Engineer: The target is a rhodanese-related sulfurtransferase from Bacillota: MSLDFISSKEVLKYIQQGDSVVIDIRDRKSYREGHIPGALSMPFDDFDENAPVLSGYGTIILCCERGATSLLLGRRLSRKGLRVLSIGGGMEAWRGPVV

The starting minibinder is: NNMTEEELRKEIKKLLKQAKKLIKEILKKDNLSDFDRLIVKGIRNVVEDVESGKLGFFPVREIYELLKELKAELEKIKKKVQ

The predicted pose of the binder on its target:
């Protein structure tokens, strides 16, 4: 299947393996109010598709509020050769830890 | 791919109508897995956000291509729960 949704449980497994990064593309206020442990804040509004951090991991996991923006951004990044997954349903559906 | 923006918007409206019908049908099924339920509800979020104009920052062609993929995913899930 070409759809790259990932569940809360799958995200935790990727984080534990150490070759993945969660990137939170919500605004900084939302990030400060609560985010997935270890997630980097890179808001969509000023997202740098060439940021060096994007090349430092085998898998990028995008997180937005509802899942839609992360799917669209993920498709753009994948066309550049990056391996990208999106959290299905976004933070709205997230059932894992929050810091 | 030579579709005009006007043609893309017409196709998007058609895809949204088809996706909403599929989502409604699938969510009624008793044998829908937890993971497939997550996927279908995630697609429902996309449909809602497209209809509300929330994704208006993205080019119309990108919305169209995404909706085509999402409809194909809904059709696969529907086969699993028929």
């Amino acid at each position: 299947m070409s759809l790259d949704f990932i569940s809360s449980k799958e995200v935790l497994k990727y984080i534990q393996q150490g070759d993945s990064v969660v990137i939170d593309i919500r605004d900084r206020k939302s990030y400060r109010e609560g985010h997935i442990p270890g997630a980097l804040s890179m808001p969509f509004d000023d997202f740098d598709e060439n940021a060096p951090v994007l090349s430092g991991y085998g898998t990028i996991i995008l997180c937005c509020e509802r899942g839609a923006t992360s799917l669209l951004l993920g498709r753009r990044l994948s066309r550049k050769g990056l391996r990208v997954l999106s959290i299905g349903g976004g933070m709205e559906a997230w059932r894992g830890p929050v810091v | 791919n030579n579709m005009t923006e006007e043609e893309l918007r017409k196709e998007i409206k058609k895809l949204l109508k088809q996706a909403k019908k599929l989502i409604k049908e699938i969510l009624k099924k008793d044998n829908l897995s937890d993971f497939d339920r997550l996927i279908v509800k995630g697609i429902r979020n996309v449909v809602e956000d497209v209809e509300s104009g929330k994704l208006g920052f993205f080019p119309v062609r990108e919305i169209y291509e995404l909706l085509k993929e999402l409809k194909a995913e809904l059709e696969k899930i529907k086969k699993k729960v028929q």

Analyst: All structures and binding effects discussed here are computed, not measured.

Engineer: The first round swaps the binder's leucine 66 to tyrosine, in helix 3. What happens?

Analyst: Predicted binding is weaker. Leu66 rests against the target's Leu71, Leu72 and Arg75. Tyrosine keeps those neighbors and reaches the target's Leu3 too, so the contacts don't explain the loss, though the ring may be too bulky here.

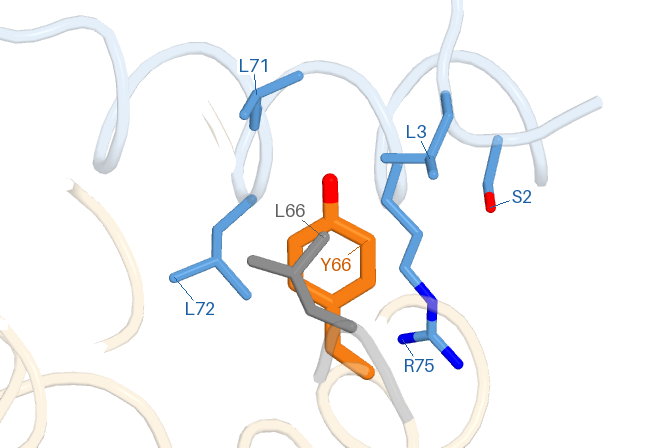
Leucine 66 to tyrosine near the target's Leu3, Leu71, Leu72 and Arg75, with the old side chain gray, the new one orange and target residues blue. Here and below, any dashes link polar atoms that lie close in one sampled model; only those that persist from model to model count as bonds in the text.

Engineer: What about glutamate 73 to serine, further along that helix?

Analyst: Predicted binding is essentially unchanged. Both side chains touch the target's Leu3, suggesting that the acid contributes little. The starting design remains the template.

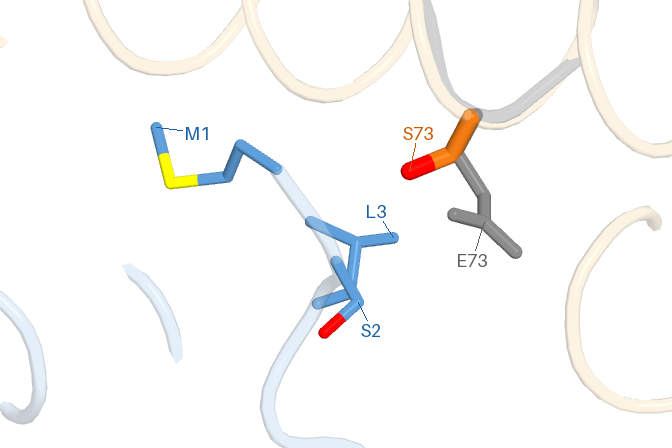
Glutamate 73 to serine beside the target's Met1, Ser2 and Leu3.

Engineer: And glutamate 73 to arginine?

Analyst: That is expected to enhance affinity, and it becomes the template. Arg73 leaves the target's Leu3 and only grazes its Phe5. Elsewhere, the binder's Phe35 gains contact with Phe5, and its Glu65 pairs with the target's Arg75. Since serine makes no difference, the benefit may come from arginine's reach or positive charge.

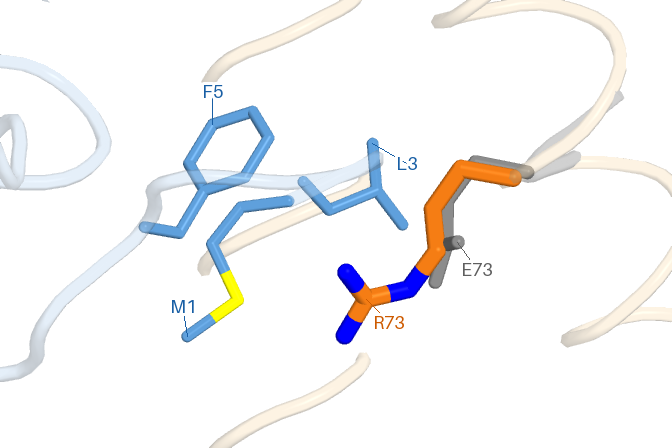
Glutamate 73 to arginine with the target's Met1, Leu3 and Phe5.

Engineer: How does leucine 70 to phenylalanine fare, also in helix 3?

Analyst: Predicted binding is reduced. In the template, Leu70 lies against the target's Phe5, whereas the new ring meets its Leu3 and Leu71. The binder's Phe35 loses the target's Phe5 and Ser7, and the Glu65 salt bridge disappears. The larger side chain may shift how the helices sit.

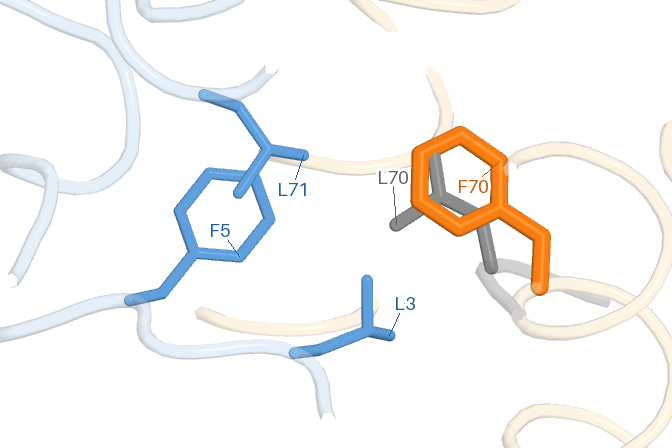
Leucine 70 to phenylalanine among the target's Leu3, Phe5 and Leu71.

Engineer: This round combines lysine 54 to alanine in the loop with glutamate 69 to aspartate, leucine 70 to tyrosine and arginine 73 to serine. The result?

Analyst: It is expected to be a weaker binder. Ala54 removes a positive charge near the target's Arg66. Asp69 still pairs with the target's Arg75 but no longer packs against it. Tyr70 hydrogen-bonds to the target's Asp4, and Ser73 touches its Met1. Another ring at 70 and the loss of Arg73 are plausible costs, but neither is isolated.

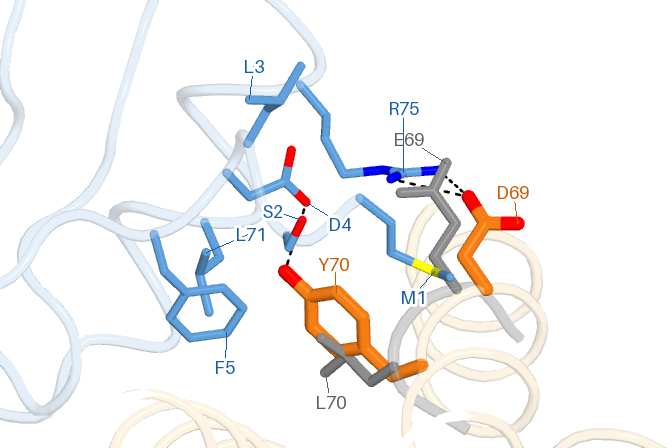
Leucine 70 to tyrosine and glutamate 69 to aspartate near the target's Asp4, Phe5, Leu71 and Arg75.

Engineer: What does glutamate 62 to glutamine do, early in helix 3?

Analyst: It is expected to reduce affinity. The salt bridge to the target's Arg76 becomes a neutral hydrogen bond. The two side chains are nearly the same size, so the negative charge probably matters.

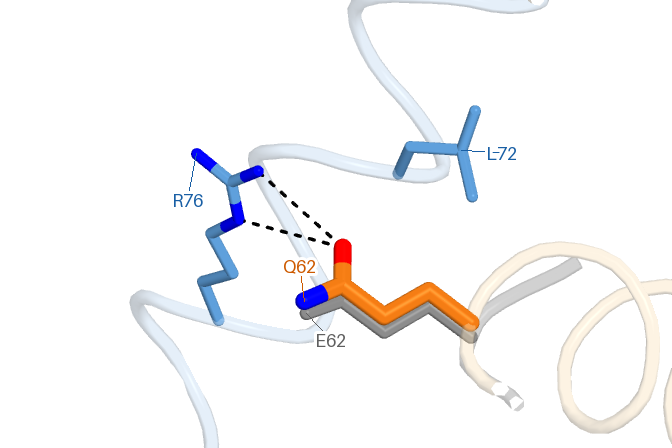
Glutamate 62 to glutamine beside the target's Leu72 and Arg76.

Engineer: Suppose the loop takes lysine 54 to leucine, leucine 55 to valine and phenylalanine 58 to serine, alongside glutamate 69 to aspartate?

Analyst: Predicted binding is far weaker. Phe58 spans the target's Phe44, Thr69, Leu72 and Arg76, while serine only touches Leu72 and hydrogen-bonds to Arg76. Val55 loses the target's Ala68, Leu54 makes no lasting contact, and Asp69 keeps its salt bridge. Lost nonpolar packing is a likely cause, though the swaps can't be separated.

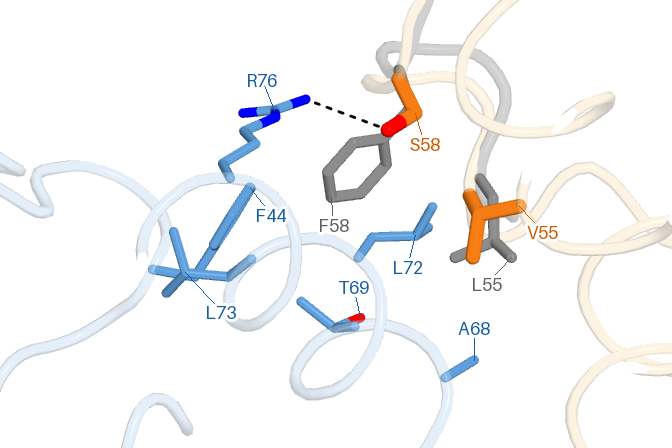
Phenylalanine 58 to serine and leucine 55 to valine facing the target's Phe44, Ala68, Thr69, Leu72 and Arg76.

Engineer: And phenylalanine 58 to glutamate, alone?

Analyst: Predicted binding is reduced. Of the ring's partners on the target, only Leu72 remains, and the binder's Glu62 trades the target's Arg76 for Arg75 and Arg79. A charged side chain seems a poor substitute on this largely nonpolar patch.

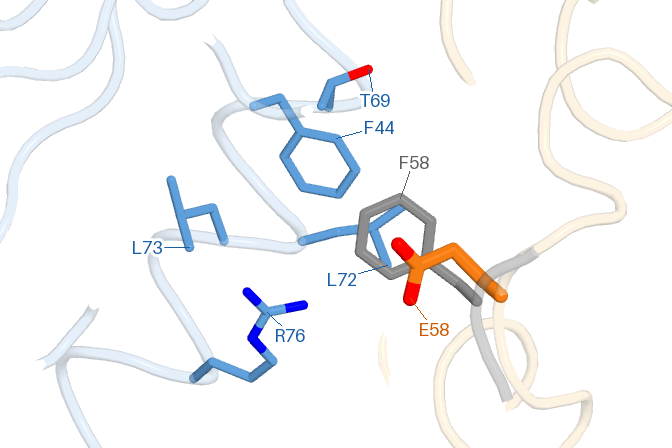
Phenylalanine 58 to glutamate near the target's Phe44, Thr69, Leu72 and Arg76.

Engineer: What about leucine 38 to methionine and aspartate 49 to tyrosine in helix 2, with isoleucine 63 to leucine and glutamate 65 to arginine in helix 3?

Analyst: This is expected to be a much weaker binder, and no reliable bound arrangement emerges. In the template, Leu38 touches the target's Ser7 and Gly88, and Ile63 its Leu72. Asp49 and Glu65 pair with the target's Arg66 and Arg75. Removing one acid and reversing the other's charge could be costly, but there are no dependable new contacts to check.

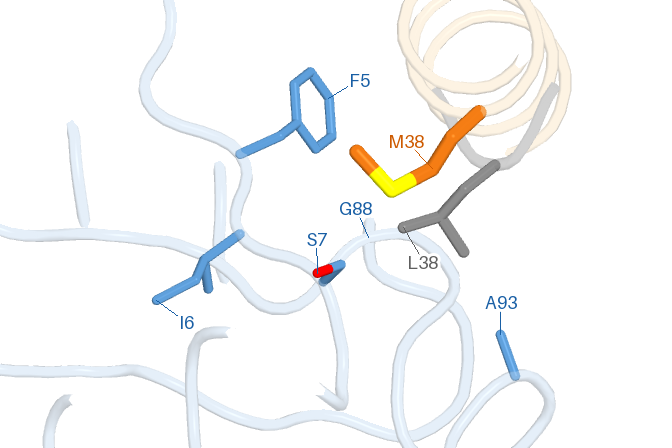
Leucine 38 to methionine with the target's Phe5, Ser7 and Gly88.

Engineer: The next round brings glycine 42 to serine in helix 2, phenylalanine 57 to methionine in the loop, and leucine 66 to serine and valine 81 to tyrosine in helix 3. How does it do?

Analyst: Predicted binding is stronger, so all four swaps enter the template. Gly42 only brushes the target's Gly89, whereas Ser42 hydrogen-bonds to that residue's backbone and nestles against the target's Phe5 and Gly88. Met57 retains contact with the target's Phe44, Ser66 keeps only its Leu72, and position 81 has no steady contact either way. The binder's Phe58 also reaches the target's Leu73. Ser42 is an appealing explanation, but the credit belongs to the set.

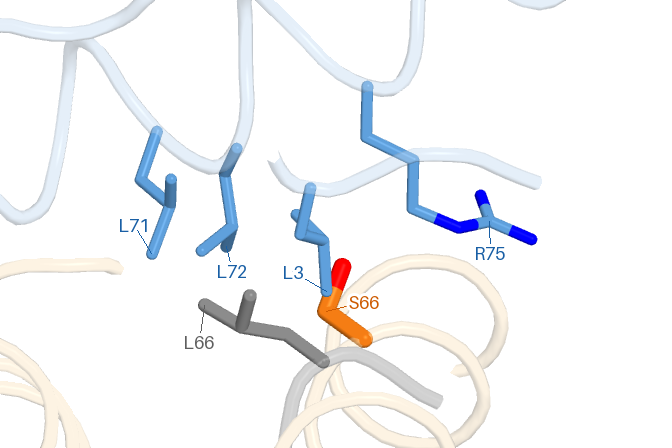
Leucine 66 to serine near the target's Leu3, Leu71, Leu72 and Arg75.

Engineer: What happens with phenylalanine 58 to tyrosine?

Analyst: Predicted binding is greatly reduced. Tyr58 keeps the ring's contacts and adds hydrogen bonds to the backbone of the target's Thr69 and Leu73, while the binder's Phe35 loses the target's Ile6. That hardly explains so large a drop. Perhaps burying the hydroxyl costs more than its bonds repay.

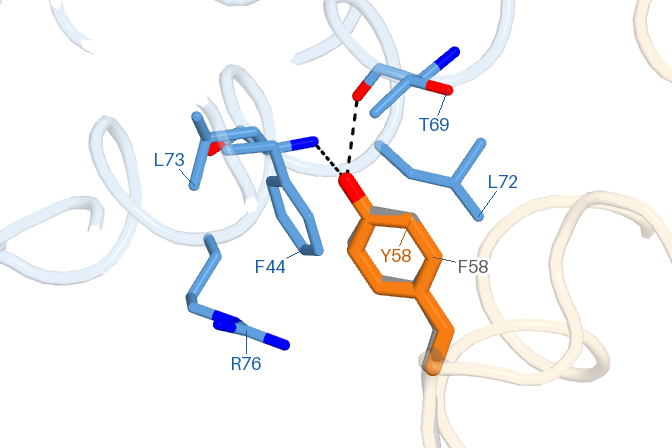
Phenylalanine 58 to tyrosine against the target's Phe44, Thr69, Leu72, Leu73 and Arg76.

Engineer: And lysine 68 to arginine, in helix 3?

Analyst: Predicted binding stays about the same. The charge is preserved, and neither side chain steadily touches the target. The template keeps lysine.

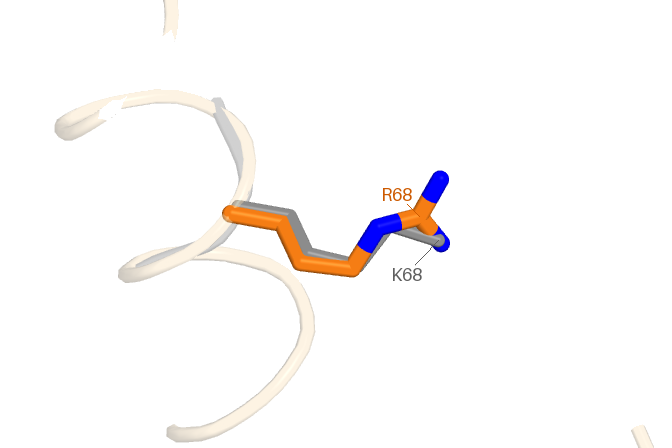
Lysine 68 to arginine, with no target residue close enough to draw.

Engineer: How about isoleucine 43 to leucine, in helix 2?

Analyst: Little change in affinity is expected, so Ile43 stays. Both isomers lean on the target's Phe5, which apparently accepts either shape despite some contact shifts elsewhere.

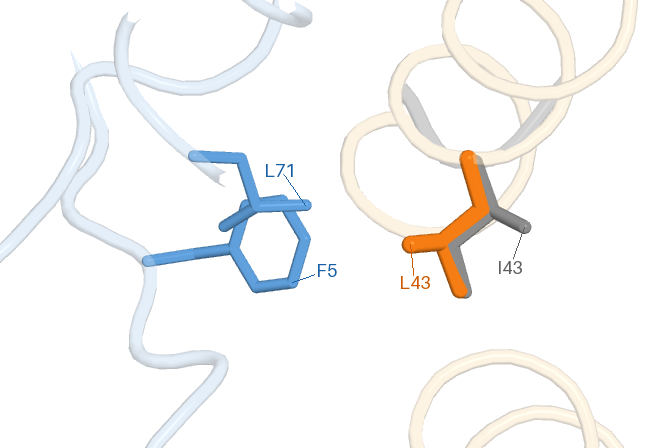
Isoleucine 43 to leucine beside the target's Phe5 and Leu71.

Engineer: And isoleucine 39 to valine, a turn earlier?

Analyst: Predicted binding is effectively unchanged. Valine still reaches the target's Phe5, so the extra carbon seems dispensable. The template retains Ile39.

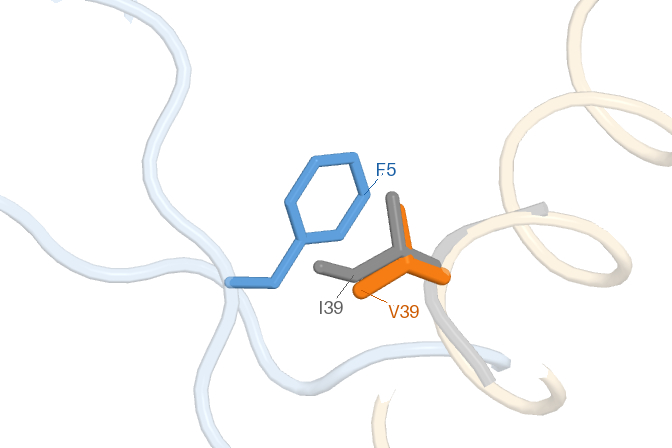
Isoleucine 39 to valine beside the target's Phe5.

Engineer: What comes of leucine 55 to asparagine, phenylalanine 58 to isoleucine, serine 66 to tyrosine and leucine 70 to tryptophan together?

Analyst: They are expected to reduce affinity sharply. On the target, Asn55 lets go of Ala68, and Ile58 holds only Phe44 and Leu72. Tyr66 adds contact with Arg75, and Trp70 exchanges Leu3 for Leu72. Thinner loop packing and a bulkier helix 3 may both hurt, consistent with the earlier single swaps at 58, 66 and 70.

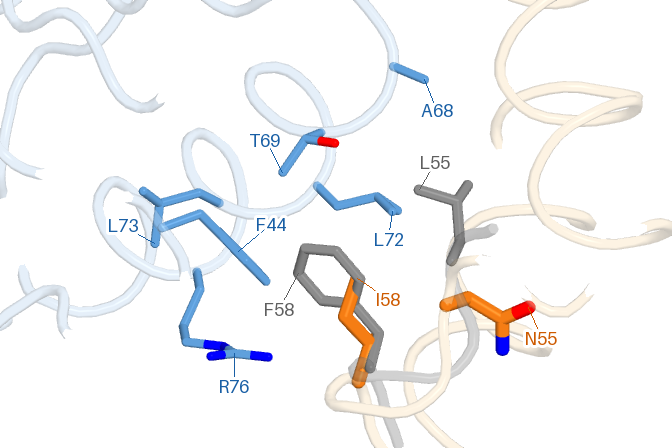
Phenylalanine 58 to isoleucine and leucine 55 to asparagine near the target's Phe44, Ala68, Thr69 and Leu72.

Engineer: And asparagine 45 to alanine in helix 2, with glutamate 62 to aspartate, isoleucine 63 to glycine and glutamate 69 to lysine?

Analyst: Predicted binding is far weaker, with no trustworthy placement on the target. Alanine cannot make Asn45's hydrogen bonds to the target's Arg66. Aspartate shortens the acid facing its Arg76, and lysine puts a like charge where Glu69 pairs with its Arg75. Ile63 scarcely touches the target, but glycine could loosen the helix. Any of these might contribute.

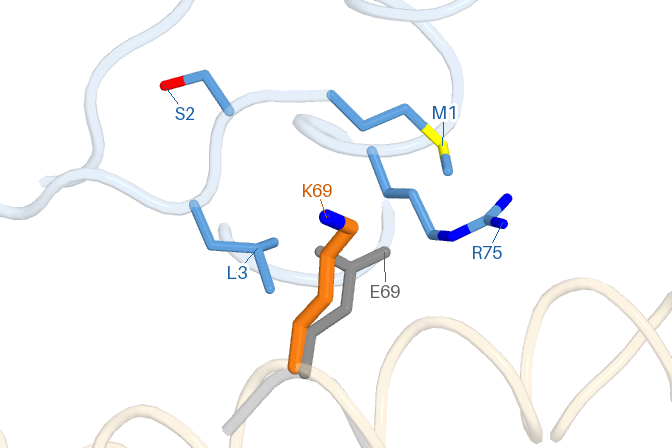
Glutamate 69 to lysine near the target's Leu3 and Arg75.

Engineer: Which design comes out best overall?

Analyst: The template carrying Ser42, Met57, Ser66, Arg73 and Tyr81. Its predicted binding is far stronger than the starting design's, and its interface is modelled with confidence.

Its sequence is: NNMTEEELRKEIKKLLKQAKKLIKEILKKDNLSDFDRLIVKSIRNVVEDVESGKLGMFPVREIYESLKELKARLEKIKKKYQ

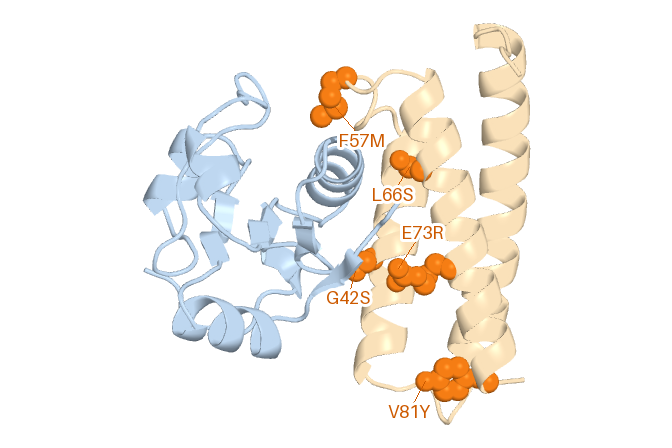
The final complex, with the target pale blue, the binder pale orange and side chains that differ from the start as orange spheres.

Engineer: So what does this target want from a binder?

Analyst: The predictions favor phenylalanine at binder position 58, over the patch around the target's Phe44 and Leu72. They also favor nonpolar cover for the target's Phe5 from the binder's Phe35, Ile39 and Ile43, with valine tolerated at 39 and leucine at 43. Beside them, the small, polar Ser42 reaches the target's backbone.

The target's arginines are met by acids and hydrogen-bonding partners: Asn45, Glu48 and Asp49 for Arg66, Glu65 and Glu69 for Arg75, and Glu62 for Arg76. Of those, only Glu62 is tested alone. Arginine is favored at binder position 73, where in the final model it pairs with the target's Asp4 and hydrogen-bonds to the backbone of its Leu3.

The predictions argue against aromatic rings at binder positions 66 and 70, against removing or reversing the acidic charges facing those arginines, and against replacing Phe58, even with tyrosine.